# Minibinder design against a Spirochaetota response regulator

A phenylalanine stands out from a helix on this target, a response regulator transcription factor from a Spirochaetota bacterium. The starting design, a 71-residue minibinder, surrounds it with side chains from its third and fourth helices.

Target sequence: MAIVPELIKVFIIEDENLVRDTLAQSLELVDNINVVGTSENISSSIGDIKATKPDVLIVDVRLKNENGIEASKNVLKLMPAVKIIILSGYFNDSLAANALAAGASAFLSKSIAISHLVAAIFHVMVHNSFYAPQLPDEVLEDIMVKNKTSKRLCALSKREKEVLQLIAKEYSTKDIATMLGISEKTVRNHKSNIMAKLGITSHVGLIKYAYYMAMI

Starting binder: SAQEEEIRREFREIFGGKASEEDLEGFMRMPLEEQLAMLEAAAAFKAAGNPSLYNAVLKQVKKVAAEILRQ

In silico complex, binder last:
């Protein structure tokens, strides 16, 4: 039986000052929740996170020059017991799957009320299952099954990541082919594979995904 | 609905006389996922013998319920 503390220590990672300060102030108003630290990114705050020993880490997906989901893996390697809540401005099945695969405890839209974030904090303290209540049940079940069977969830190859990054910067197929030393046919094949892997069917969707994954 | 009646029953079981019928009225207006998260957490803290966190959940439920009813 895991020890359930009397006080829930929360650390907030959010690069937008007003949002970060508002979250911290709002959470401090809740009995037995203590915001022990805040930061703009994970990479510069590993020492502070270790020193404060939070029970819950709240992480924005898109951080300044940092992918919050990927950076959270490093925190979990050092502190496996921490509960990570991922907040996302872009709600996408592939992002949720990435959060689960990274070991996050929850994946929530940034549009939720503070009361729901508080409920999620209490929930992750007592439950070990991935909490993503804003996903349709069938989508969540599919993500959970694929994760358990070791199926690669939305993992792009190194070359596919390079192609996606250039697409999101709005280079033409011809330019991408030249820049990467490959044929235009190969670029188009990569784009098709990327779209299938991510479950994204539009150019705007690809740009949003690249943005939130800090590829641009 | 049958789900709403089950949630009302669970609320009364978990919080008992510590929460009023007015608290329940406001609670039922919260989004379903918040309702479920709060009930599950309160039940787990109660079962684990953690009255401090159980009372924190209860106080939060009362606060949100009151805010909703004022709207």
């Amino acid at each position: 039986m895991a020890i359930v503390p009397e006080l829930i220590k929360v650390f907030i990672i959010e690069d937008e000052n007003l949002v970060r300060d508002t979250l911290a102030q709002s959470l401090e108003l809740v009995d037995n929740i203590n915001v022990v630290g805040t930061s703009e990114n994970i990479s510069s705050s590993i020492g502070d996170i270790k020193a404060t020993k939070p029970d819950v880490l709240i992480v924005d997906v898109r951080l300044k020059n940092e992918n919050g989901i990927e950076a959270s893996k490093n925190v979990l390697k050092l502190m496996p017991a921490v509960k990570i809540i991922i907040l996302s401005g872009y709600f996408n099945d592939s992002l949720a799957a990435n959060a689960l695969a990274a070991g996050a405890s929850a994946f929530l839209s940034k549009s939720i009320a503070i009361s729901h974030l508080v409920a999620a904090i209490f929930h992750v303290m007592v439950h070990n299952s991935f909490y993503a209540p804003q996903l349709p049940d069938e989508v969540l079940e599919d993500i959970m099954v694929k994760n358990k069977t070791s199926k690669r969830l939305c993992a792009l190859s190194k070359r596919e990541k390079e192609v996606l990054q250039l697409i999101a910067k709005e280079y033409s197929t011809k330019d991408i082919a030249t820049m990467l030393g490959i044929s235009e046919k190969t670029v188009r094949n990569h784009k098709s594979n990327i779209m299938a892997k991510l479950g994204i069917t539009s150019h705007v969707g690809l740009i949003k995904y690249a943005y939130y994954m800090a590829m641009i | 609905s049958a789900q709403e009646e089950e949630i009302r029953r669970e609320f009364r079981e978990i919080f008992g006389g510590k929460a009023s019928e007015e608290d329940l009225e406001g609670f039922m207006r919260m989004p379903l996922e918040e309702q479920l998260a709060m009930l599950e957490a309160a039940a787990a803290f109660k079962a684990a013998g953690n009255p401090s966190l159980y009372n924190a959940v209860l106080k939060q439920v009362k606060k949100v319920a009151a805010e909703i009813l004022r709207q």

Nothing here is measured in a lab: the structures and the outcomes are all computed. Each design mutates the working design, the best so far, and is compared with it.

## 1. A44V

A44V on the binder sends predicted binding sharply down. In helix 3, A44 rests against the target's V126. Valine keeps that contact and reaches the target's M1, but the binder's E40 loses its hydrogen bond to target H123. The branched side chain may push the helix slightly out of place.

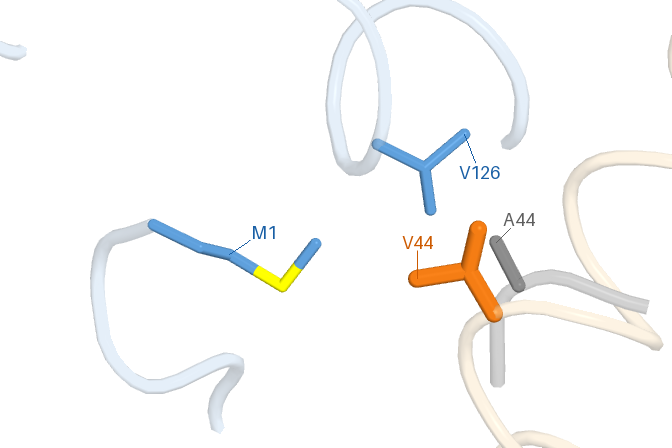
A44V beside target M1 and V126, with the old side chain gray, the new one orange and target residues blue. Throughout, dashed lines are the polar contacts of just the one model drawn; the discussion ignores those that don't recur across predictions.

## 2. A56Q

Under A56Q, the interface is expected to become much weaker. Binder A56, in helix 4, lies against the target loop at D31 and N32. With glutamine, the model cannot place the binder reliably, perhaps because there is room for little more than a methyl group.

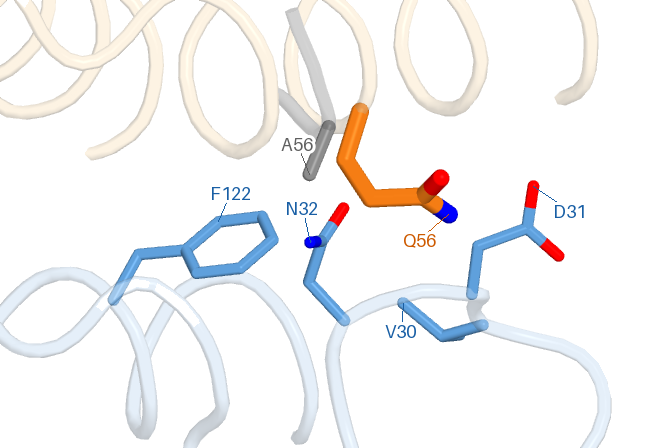
A56Q with target V30, D31, N32 and F122.

## 3. S52R

The S52R variant roughly keeps the predicted binding strength of the working design. In binder helix 4, S52 touches target E6 and hydrogen-bonds to N32. Arginine trades that hydrogen bond for a salt bridge with E6, and the two plausibly cancel. The serine stays.

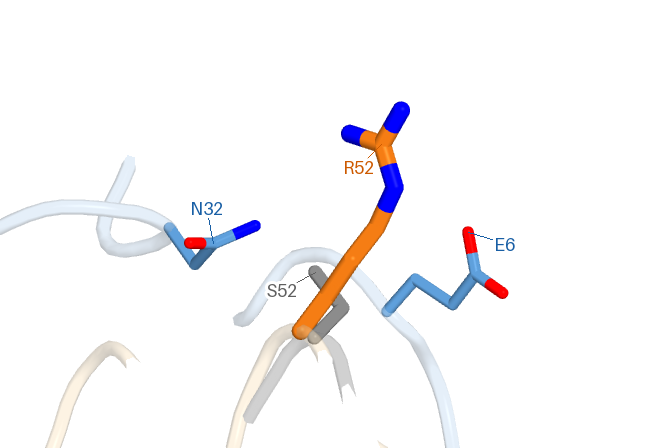
S52R with target E6 and N32.

## 4. N50G and Q60N

After N50G and Q60N, the binder shows a large loss in predicted affinity. Its loop residue N50 hydrogen-bonds to the target backbone at V4 and P5, while Q60 in helix 4 meets V30, V118 and F122. Glycine removes one side chain and asparagine shortens the other. No dependable complex emerges, and either mutation could be responsible.

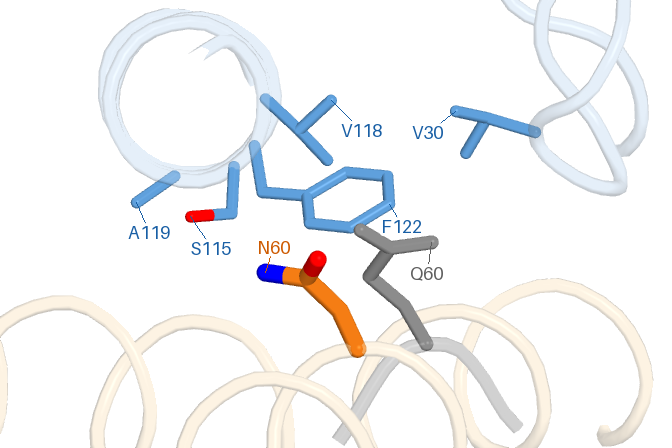
Q60N with target V30, S115, V118, A119 and F122.

## 5. Q60L

Per the model, Q60L probably lowers affinity a great deal. Leucine might seem suited to the hydrophobic target residues around binder Q60, yet the binding arrangement becomes uncertain. Glutamine's reach or its polar tip may matter, though the contacts do not settle which.

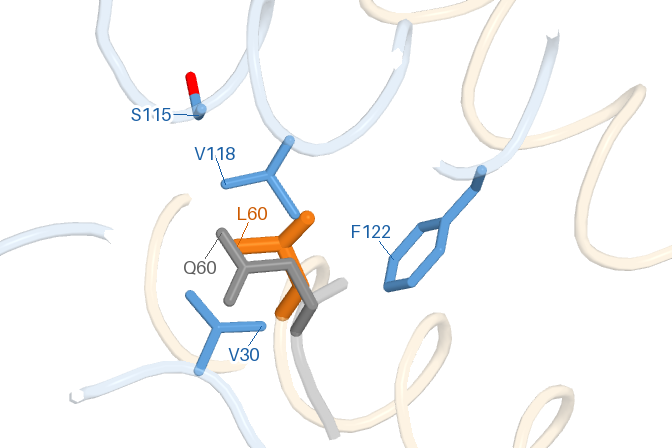
Q60L with target V30, S115, V118 and F122.

## 6. L53Y

With L53Y, computed binding falls steeply. L53, in binder helix 4, nestles among the target's E6, I8 and N32. The tyrosine variant has no reliable placement, suggesting that a large, rigid ring fits poorly here.

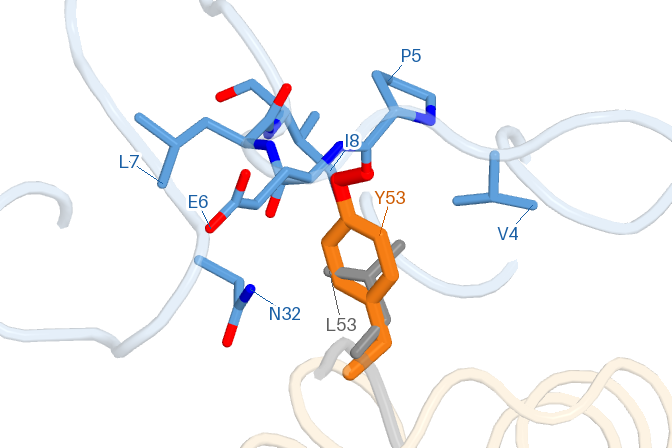
L53Y with target V4, P5, E6, L7, I8 and N32.

## 7. A41V

A41V is predicted to make the interface far weaker. Binder A41 sits in helix 3, directly against target F122. With valine, the model finds no convincing complex. As at position 44, two extra methyl groups probably crowd a close approach between helices.

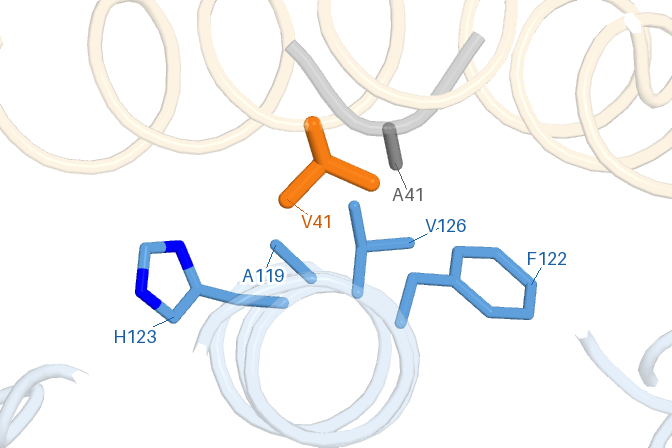
A41V with target A119, F122, H123 and V126.

## 8. E40D and Q60N

The variant carrying E40D and Q60N loses much of its modelled binding strength. Binder E40, in helix 3, hydrogen-bonds to target H123 and touches H127, while Q60 reaches V30, V118 and F122. Each mutation keeps the functional group but removes a methylene, and the binder's placement becomes unclear. Lost reach is a plausible cause, but neither mutation is tested alone.

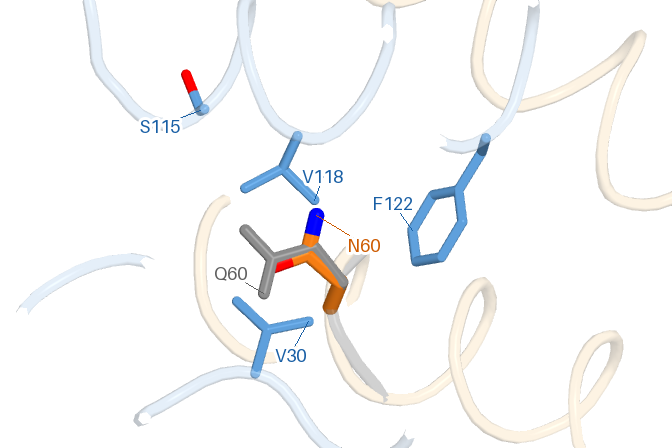
Q60N with target V30, S115, V118 and F122.

## 9. E33R

After E33R, the binder is expected to show a large drop in affinity. E33, in helix 3, contacts target H116 and P133. Arginine leaves H116, forming a salt bridge with D137 and hydrogen bonds to the backbone of A132 and L135.

Other contacts rearrange too. Binder P31, A37 and M38 gain partners, but A37 leaves target A119, E40 loses its bond to H123, and V64 leaves S115. The new polar bonds may come at the cost of the overall fit.

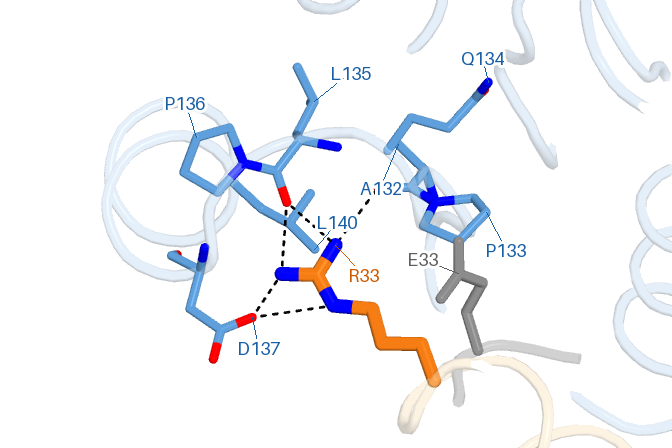
E33R with the target stretch from A132 to D137, and L140.

## 10. N50K

The model suggests that N50K boosts affinity. In the binder's loop, asparagine's hydrogen bonds to the backbone of target V4 and P5 give way to a salt bridge with E6, and binder S52 no longer touches E6. Unlike S52R, this pairs with the acid while sparing the hydrogen bond to N32, which may explain the gain. N50K enters the working design.

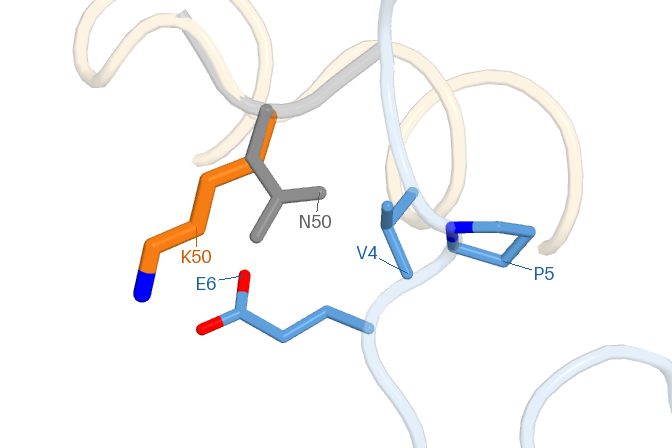
N50K with target V4, P5 and E6.

## 11. M38Y

M38Y on the binder takes predicted binding up. In helix 3, M38 touches only target A119. Tyrosine keeps that contact and hydrogen-bonds to both the side chain and the backbone of S115. The ring likely preserves hydrophobic contact while positioning a hydroxyl that methionine lacks. M38Y is carried forward.

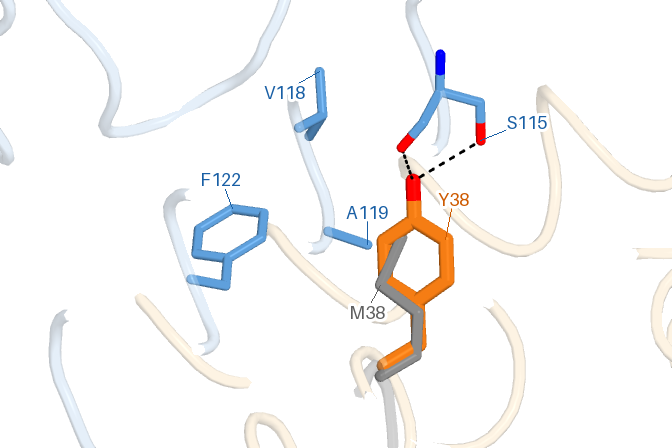
M38Y with target S115, V118, A119 and F122.

## 12. E34K

Under E34K, the modelled interface becomes much weaker. E34, in binder helix 3, hydrogen-bonds to target S115 and lies against S115 and H116. Lysine retains the bond and the H116 contact but fits less closely against S115, and binder Y38 loses its bond to that serine's side chain. Reversing the charge may unsettle this polar cluster.

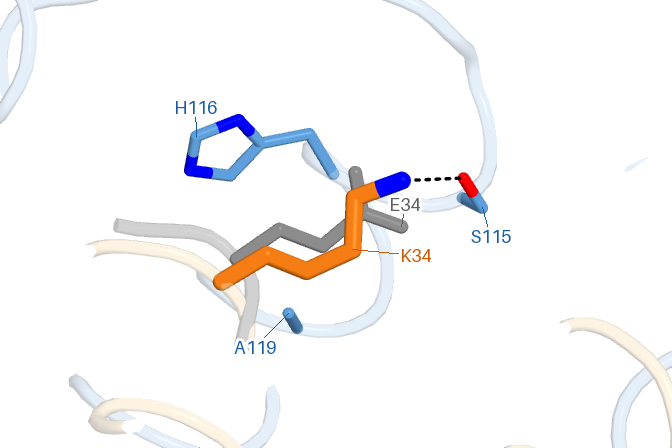
E34K with target S115, H116 and A119.

## 13. Y38E

The Y38E variant is predicted to lose a great deal of binding strength, and its position on the target is uncertain. Glutamate could accept a hydrogen bond from target S115, but it cannot donate one to a backbone carbonyl as tyrosine can. It would also bring charge beside A119, where both methionine and tyrosine offer nonpolar surface.

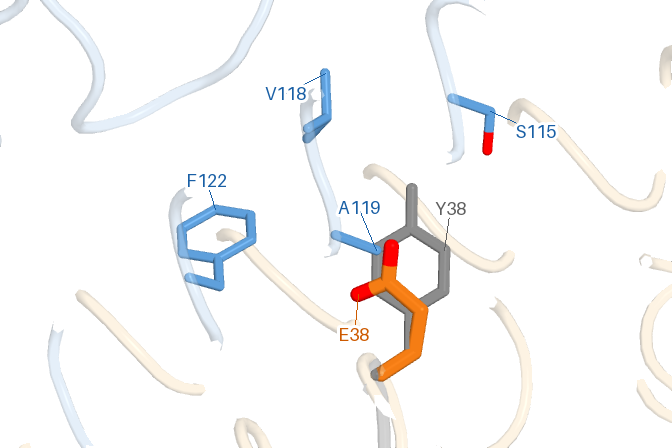
Y38E laid onto the earlier design's pose, with target S115, V118, A119 and F122.

## 14. A37L and K63R

After A37L and K63R, the binder shows a gain in computed affinity. In helix 3, A37 touches only target A119, whereas leucine also reaches A120, H123 and Y131. In helix 4, K63 grazes target L29, and arginine just brushes L29 and V30. Binder E33 loses contact with target P133.

Leucine filling a partly empty patch is the likelier explanation, but the two mutations are not separated. Both join the working design.

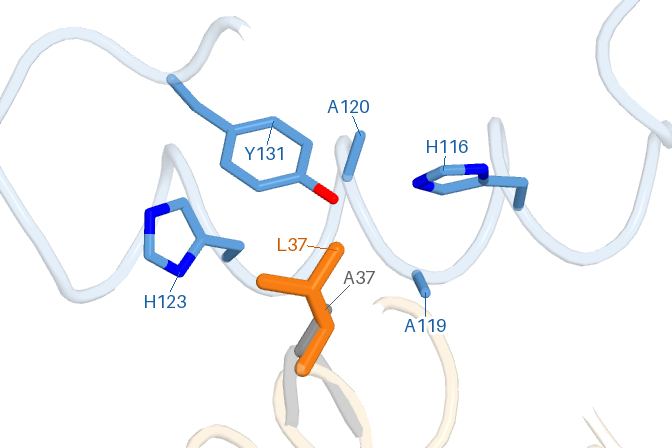
A37L with target H116, A119, A120, H123 and Y131.

## 15. E34K

Per the model, E34K probably lowers affinity sharply in the updated working design too. Lysine again keeps the hydrogen bond to target S115 and the H116 contact while losing its close fit against S115. This time binder Y38 keeps its bonds, so their disruption is not needed for the drop. The charge or fit of residue 34 itself seems to matter.

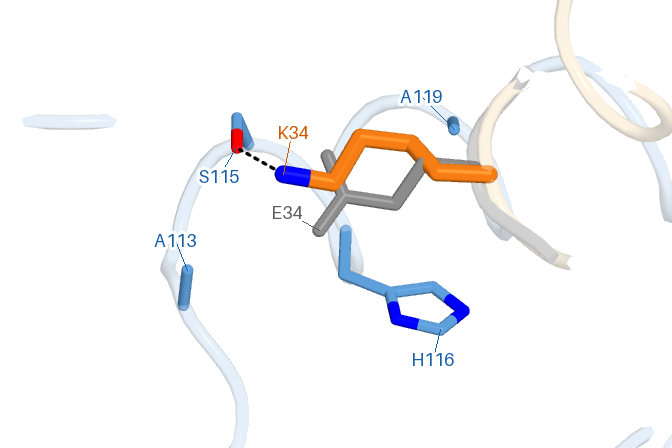
E34K with target A113, S115, H116 and A119.

## 16. L37W

L37W on the binder brings predicted binding far down. Tryptophan retains leucine's contacts with target A119, A120, H123 and Y131 and adds H116 and P133, while binder E33 regains P133. The contacts do not explain the loss, although the indole may be too large to sit comfortably.

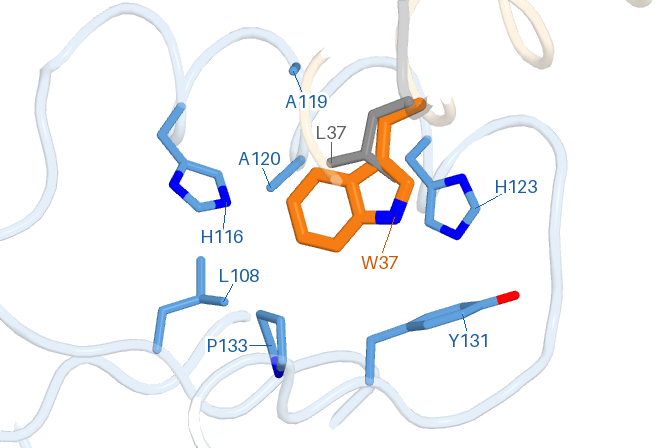
L37W with target L108, H116, A119, A120, H123, Y131 and P133.

## 17. V57Y and V64S

Under V57Y and V64S, the interface is expected to weaken greatly. Both valines belong to binder helix 4, with V57 against target F122 and V64 against S115. The variant gives no trustworthy complex. Tyrosine may crowd F122, or serine may give up useful nonpolar contact and helix stability; the pair cannot distinguish these causes.

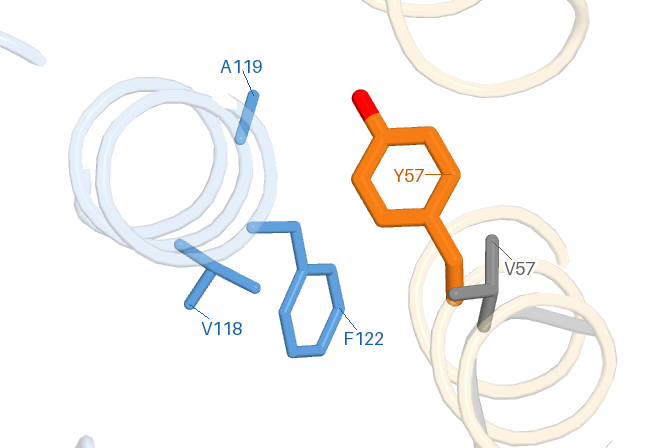
V57Y with target V118, A119 and F122.

## 18. Y38R and L53F

The variant with Y38R and L53F falls far below the working design in predicted binding strength. Arginine keeps the contact with target A119 and the bond to the S115 backbone, but loses the bond to its side chain. Phenylalanine exchanges target V4 for L7 while still touching E6, I8 and N32.

Elsewhere, binder E34 loses S115 and A41 loses F122, while A56 gains F122 and E33 regains P133. The binder appears to shift. Trouble with a ring at 53 would agree with L53Y, but Y38R could contribute as well.

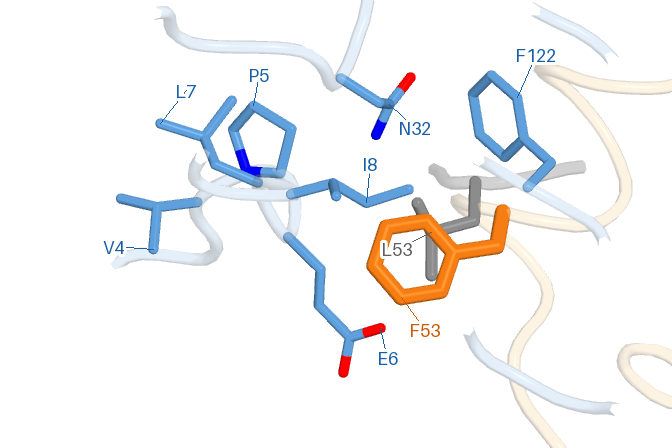
L53F with target V4, P5, E6, L7, I8, N32 and F122.

## The resulting binder

The best design is number 14, carrying A37L, M38Y, N50K and K63R. Its interface is modelled with confidence, and it is predicted to bind far better than the starting design.

Final binder: SAQEEEIRREFREIFGGKASEEDLEGFMRMPLEEQLLYLEAAAAFKAAGKPSLYNAVLKQVKRVAAEILRQ

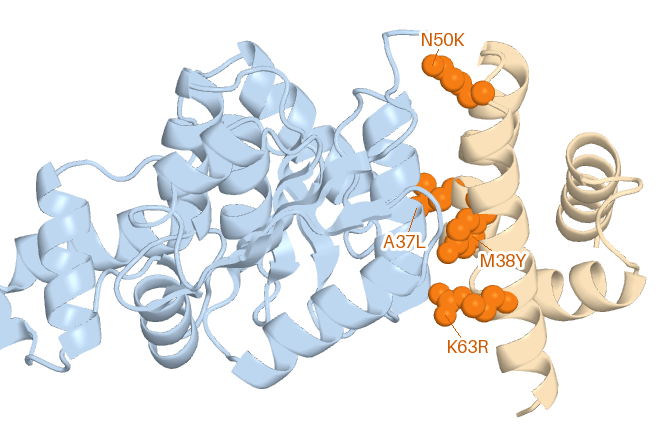
The whole final complex, with the target pale blue, the binder pale orange and side chains that differ from the start as orange spheres.

## What this target wants

The predictions favor a close fit around target F122 and V126, supplied by binder A41, A44, F45 and V57. They favor small side chains at binder positions 41, 44 and 56, leucine at 53 beside target I8, and glutamine at 60 beside V118. Leucine also suits position 37, facing target A119, A120, H123 and Y131, though it is only tested alongside R63.

Among polar contacts, the predictions favor binder E34 and Y38 together at target S115, and K50 paired with target E6, whose salt bridge is joined in the final model by a hydrogen bond to the V4 backbone. Binder K59 pairs with target D31 but is never varied, and position 52 accepts serine or arginine.

They disfavor added bulk at the binder's three alanine sites, tryptophan at 37, rings at 53, leucine at 60, charge reversal at 33 or 34, and charged replacements for Y38. Extra contacts alone are a poor guide here, especially when existing ones are lost to make them.